Q: The target is a YdhG-like domain-containing protein from the Terrabacteria group.

Target sequence: MKEFEEFLAKIDDPDQQERTEEVLQWVKDKFPQLEPKIAWNQPMFTDHGTFIIGFSVSKKHLAVAPEAAGIEKFAEAAKEAGYDHTKQLIRIPWNKPVSFSLLEEIIRFNMEDKKDCETFWRK

Starting minibinder: SEEERIQELKKLVKYLIAHVANDLYEEEFDGLRTSLKFVYEVAQESRSKEVQRFAVKQMRKLVKRFVKSKRSVDLLNEFIKKVKGLILQ

A: All structures and outcomes here are computed predictions, with no experimental confirmation.

Q: Should I prioritize K11L+L16Q+Y25S when choosing which binders to make?

A: No, predicted binding falls sharply. In the starting binder, Lys11 lies against target Trp121 and hydrogen-bonds to the backbone of target Arg122, while Leu16 and Tyr25 meet target Trp40 and Lys10. The candidate has no reliable pose, so the loss cannot be traced to one mutation.

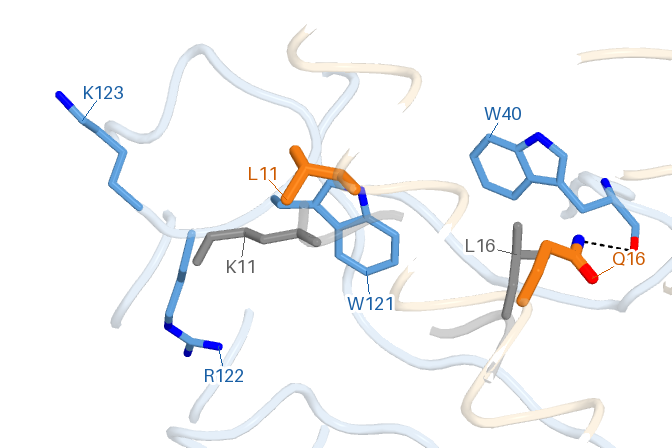
K11L+L16Q near target Trp40, Trp121 and Arg122, with old side chains gray, new ones orange and target residues blue. The close-ups each come from a single predicted structure, whose polar contacts are dashed; a bond that most other predictions lack is treated as absent in the text.

Q: Describe the binding consequence of K14L+L24M+F38D.

A: A large predicted decline, with no dependable pose. Originally, binder Lys14 grazes target Gln88, Leu24 forms a backbone hydrogen bond with target Val57, and Phe38 rests on target Trp40. A charged aspartate plausibly suits that aromatic surface poorly.

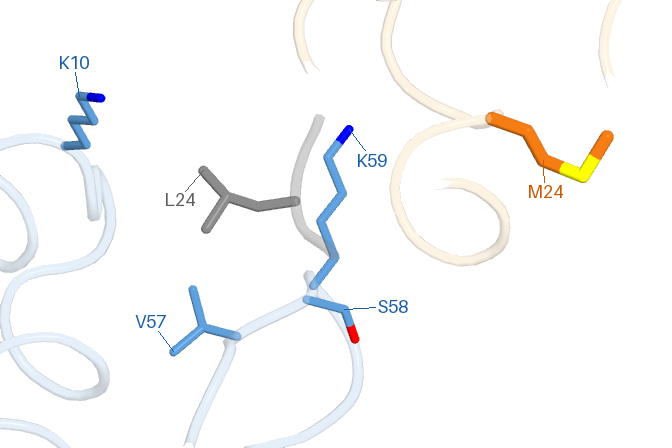
L24M, laid onto the earlier pose, near target Val57, Ser58 and Lys59.

Q: Does H19Q+E50R+K84Q lose affinity?

A: Yes, much of its predicted affinity is lost. Of the three original binder residues, only His19 steadily touches the target, at Gln42, Leu89 and its hydrogen-bond partner Ser56. The candidate cannot be placed reliably, leaving the cause open.

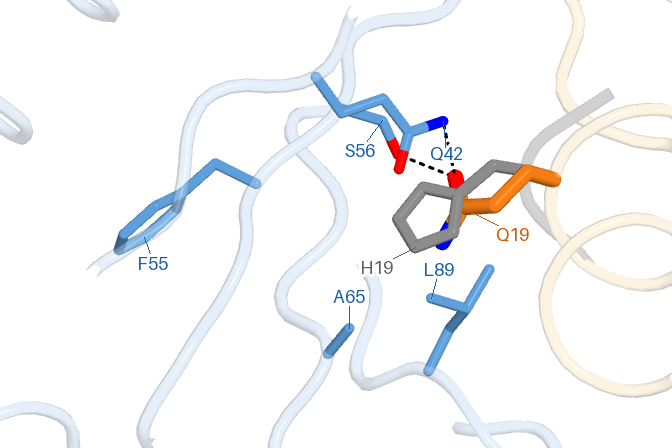
H19Q near target Gln42, Ser56 and Leu89.

Q: Does E8Q+E26F+R65K make the binder stickier?

A: Yes, it is predicted to be stickier, and it becomes the working design. Binder Glu8 only brushes target Trp121, whereas Gln8 fits against target Thr119 and Trp121 and hydrogen-bonds to the target backbone at Phe120 and Trp121. An amide can donate hydrogen bonds that a carboxylate cannot, which may help. The other two positions make no lasting contact, though their effects are not separated.

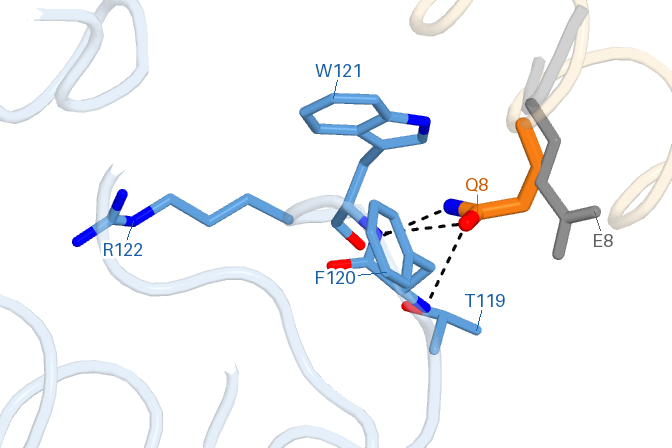
E8Q beside target Thr119, Phe120 and Trp121.

Q: Is A18L+T34H worth prioritizing?

A: Not particularly; predicted binding is about unchanged, so the working design stays. Binder Leu18 meets target Gln88 and Leu89 as alanine does, and His34 gives up a faint contact with target Asn41. The pose shifts, trading some packing for hydrogen bonds.

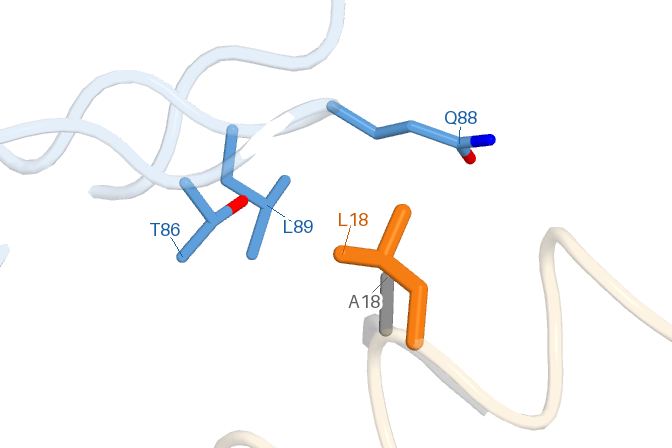
A18L beside target Thr86, Gln88 and Leu89.

Q: Briefly, what does K11Y+Y15S do to binding?

A: It brings a steep predicted decline and leaves the pose uncertain. In the working design, Lys11 touches target Trp121, and Tyr15 nestles among target Trp40, Gln42, Met44, Phe51 and Trp121. Serine is probably too small for that largely hydrophobic pocket, although Tyr11 may also hurt.

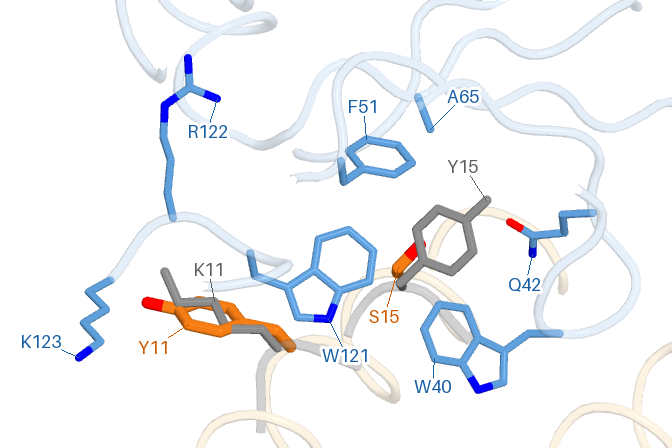
K11Y+Y15S near target Trp40, Phe51 and Trp121.

Q: Does L12S+K14D lose affinity?

A: No, it gains predicted affinity, and both mutations carry forward. Binder Ser12 keeps leucine's contact with target Trp40 and adds a hydrogen bond to target Trp121, so a small hydroxyl side chain may suit this spot. Binder Asp14, like lysine, only skims target Gln88. Neither mutation is tested alone.

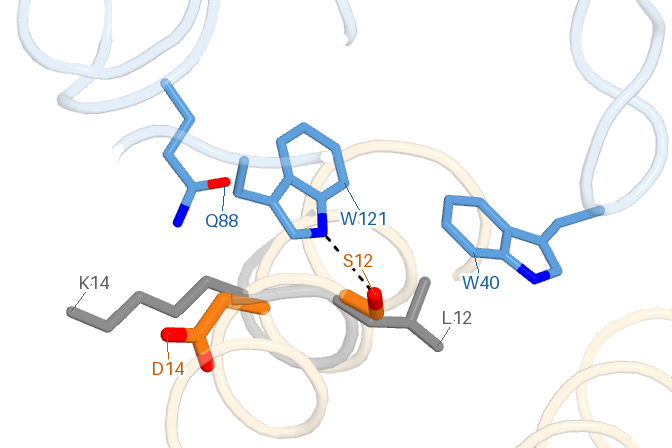
L12S+K14D with target Trp40, Gln88 and Trp121.

Q: Does Y15F+H19Q+L24F make the binder stickier?

A: No, it is modelled as about equally sticky and is not kept. Binder Phe15 holds target Trp40, Ala65 and Trp121 but loses Met44 and Phe51. Binder Gln19 preserves the hydrogen bond to target Ser56 and adds one to Gln42, suggesting that glutamine can stand in for histidine. Binder Phe24 exchanges packing at target Lys59 for a light touch on Val57.

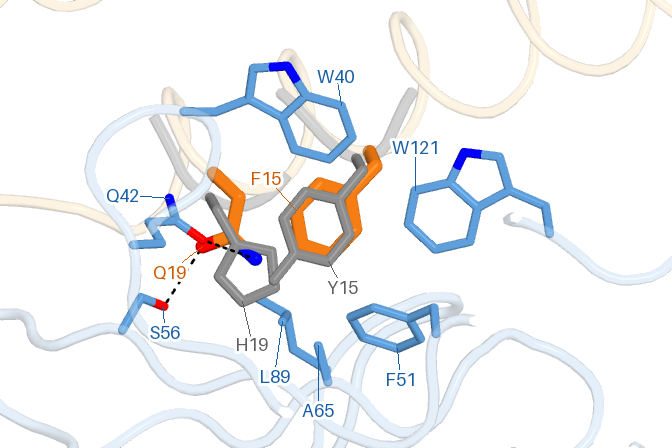
Y15F+H19Q among target Trp40, Gln42, Ser56 and Trp121.

Q: Should I prioritize Q8M+F26Y?

A: No, predicted binding falls. Binder Met8 touches target Phe120 but lacks the amide that bonds to the target backbone. Binder Tyr26 also loses phenylalanine's contact with target Phe7, so either mutation could contribute.

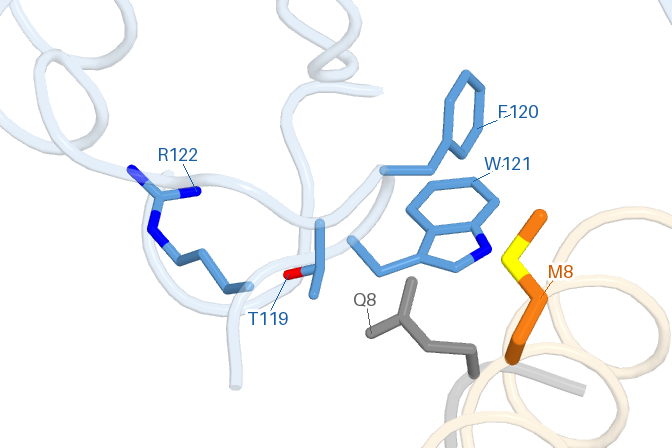
Q8M beside target Thr119, Phe120 and Trp121.

Q: Sum up the effect of Q7K+Q8F+K11D.

A: A predicted decline. Binder Phe8 lies against target Phe120 and Trp121 without glutamine's hydrogen bonds. Binder Asp11 loses the bond to the backbone of target Arg122, while binder Lys7 gains one there, apparently without making up the difference.

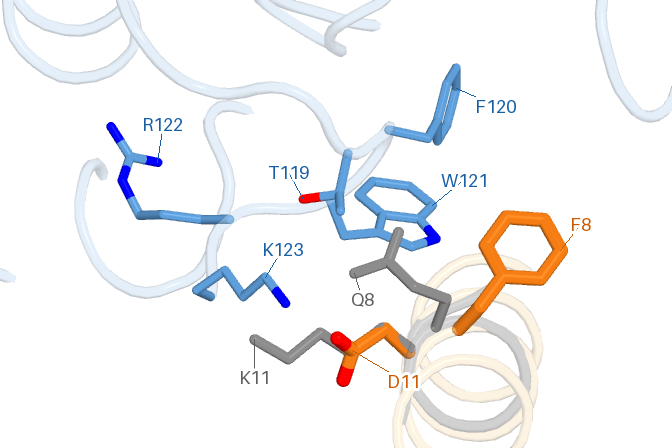
Q8F+K11D near target Phe120, Trp121 and Arg122.

Q: Does K11A+Y15H+T34D lose affinity?

A: Yes, predicted affinity drops. Binder Ala11 loses the hydrogen bond to target Arg122. Binder His15 bonds to target Gln42 but no longer reaches Met44 or Ala65, so the smaller, more polar ring may fill the pocket less well. Binder position 34 remains peripheral.

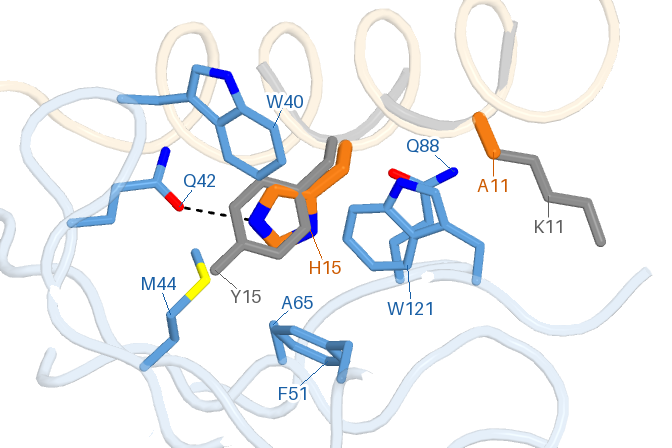
K11A+Y15H with target Gln42, Met44, Ala65 and Trp121.

Q: Does E4Y+S12I+Y25L make the binder stickier?

A: No, it is predicted to be far less sticky, with no trustworthy pose. In the working design, Glu4 meets target Thr119, Ser12 bonds to target Trp121, and Tyr25 covers target Ile11, Val57 and Ser58. Isoleucine has no hydroxyl for that bond, but all three mutations could matter.

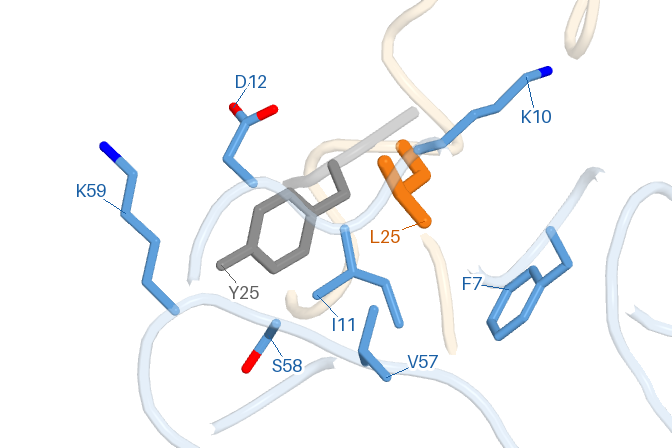
Y25L near target Ile11, Val57 and Ser58.

Q: Does E4H+K11W deserve priority?

A: No, predicted binding weakens. Binder His4 loses glutamate's contact with target Thr119. Binder Trp11 spreads across target Trp121, Arg122 and Lys123 but lacks lysine's bond to the backbone. The extra bulk seems not to repay these losses.

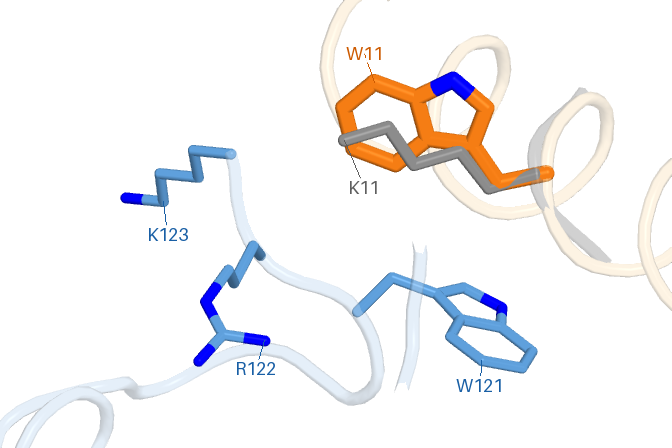
K11W against target Trp121, Arg122 and Lys123.

Q: In short, what follows from Q8T+F38I?

A: A large predicted decline in binding. Binder Thr8 hardly reaches target Trp121 and, although polar, is probably too short for glutamine's hydrogen bonds. Binder Ile38 still meets target Trp40 and adds Asn41, though losing the aromatic ring may also cost something.

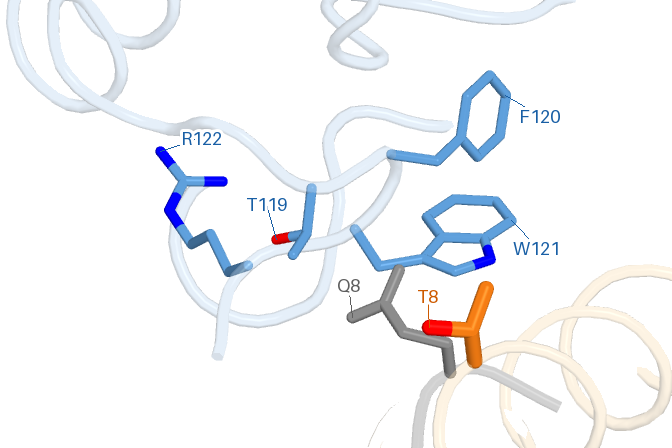
Q8T beside target Thr119, Phe120 and Trp121.

Q: Does D14S+L16P+H19Y lose affinity?

A: Yes, the predicted loss is large. Binder Pro16 still touches target Trp40, but proline tends to disrupt helices. Binder Tyr19 makes broader contact while losing the bond to target Ser56, and binder Ser14 makes no regular contact. The pose shifts, and binder Tyr15 loses target Trp40, Phe51 and Ala65, perhaps through helix distortion or crowding.

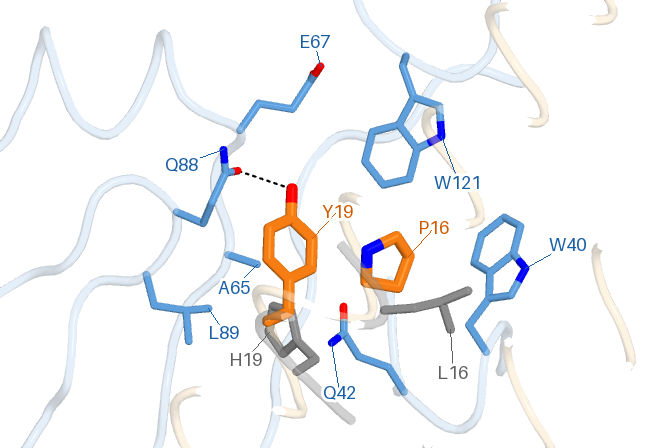
L16P+H19Y among target Trp40, Gln42, Ala65 and Leu89.

Q: Does G31N+L32A+V67S make the binder stickier?

A: Yes, it is predicted to be much stickier and becomes the working design. None of the three old residues steadily contacts the target, and among the new ones only Asn31 brushes target Val57 and Ser58. The pose shifts: binder Gln8 and Tyr15 gain hydrogen bonds to target Thr119 and Gln42, respectively, and binder Lys11 reaches target Lys123, while binder Tyr25 loses its packing. The effect may be indirect, since the mutated residues' own contacts do not explain it.

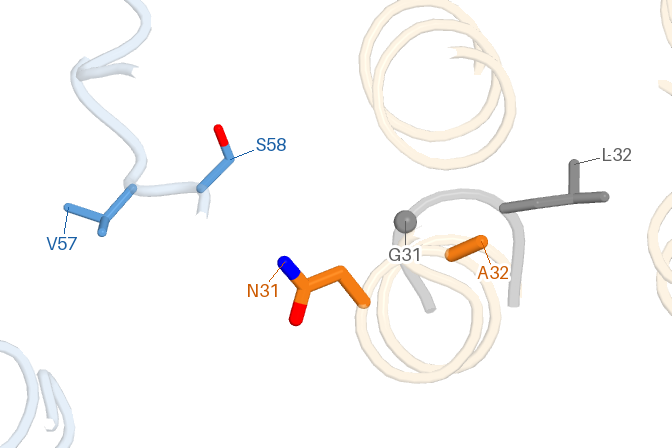
G31N+L32A near target Val57 and Ser58, with the old binder laid onto the new pose.

Q: Should I prioritize N22S+E28G?

A: There is no particular reason to; predicted binding is about the same, and the working design stays. Binder Ser22 keeps the hydrogen bond to target Arg91 but loses His61 and Leu89, and binder Gly28 loses target Ser58 and Lys59. A new bond from binder Asn31 to the backbone of target Val57 may compensate.

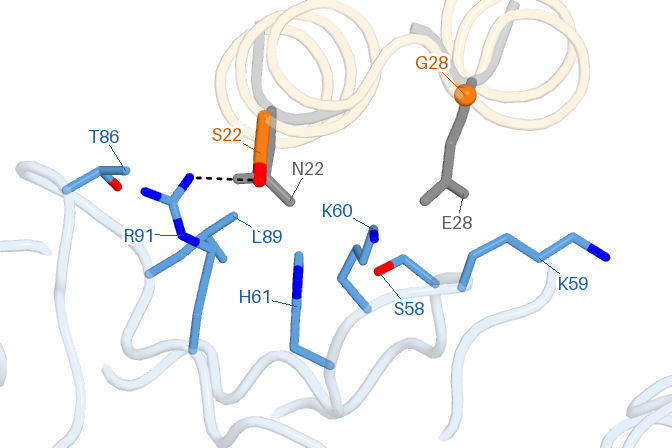
N22S+E28G near target Ser58, Lys59, His61 and Arg91.

Q: Give a short verdict on K11A+H19F+F26P.

A: A predicted decline. Binder Ala11 keeps target Trp121 but loses Arg122 and Lys123. Binder Phe19 adds packing but cannot hydrogen-bond to target Gln42. Binder Pro26 gives up phenylalanine's contacts with target Lys60, His61 and Arg91. Any of these could contribute.

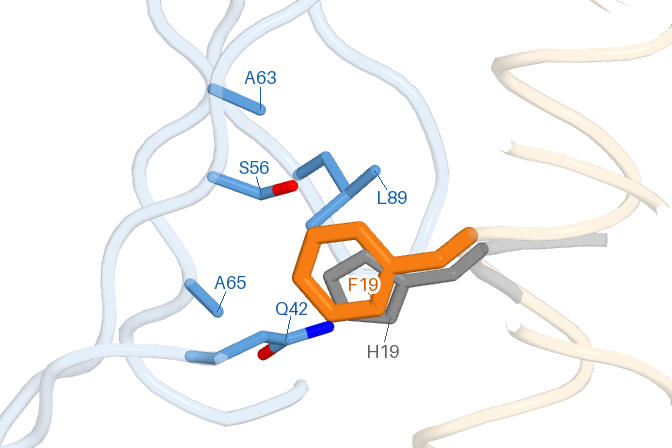
H19F among target Gln42, Ser56, Ala65 and Leu89.

Q: Which candidate ranks best overall?

A: The one carrying E8Q+L12S+K14D+E26F+G31N+L32A+R65K+V67S, which is predicted to bind far better than the start.

Its sequence: SEEERIQQLKKSVDYLIAHVANDLYFEEFDNARTSLKFVYEVAQESRSKEVQRFAVKQMRKLVKKFSKSKRSVDLLNEFIKKVKGLILQ

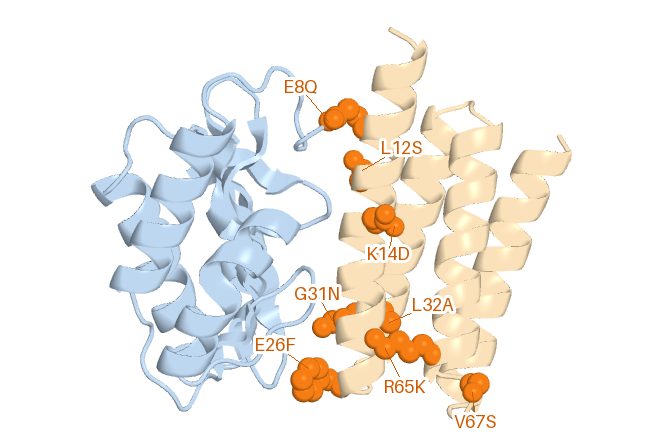
The final complex, with the target pale blue, the binder pale orange and side chains that differ from the start as orange spheres.

Q: What does this target want from a binder?

A: The predictions favor an interface carried mainly by the binder's first helix. At its center is tyrosine, or perhaps phenylalanine, at position 15, against target Trp40 and Trp121, with binder Leu16, Phe38 and Val42 also covering Trp40.

Around that core they favor polar side chains of suitable reach: binder Gln8 for the target backbone at Phe120 and Trp121, Ser12 for target Trp121, and histidine or glutamine at 19 for target Gln42 or Ser56. Binder Lys11 lies along target Trp121 to Lys123, and binder Glu4 forms a salt bridge with that lysine. Binder positions 18, 22 and 28 look more tolerant.

Candidates fare worse when they replace Gln8 or Lys11, put serine or histidine at 15, place aspartate at 38, or bring proline into the first helix. Because the mutations come in groups, each of these preferences remains an inference.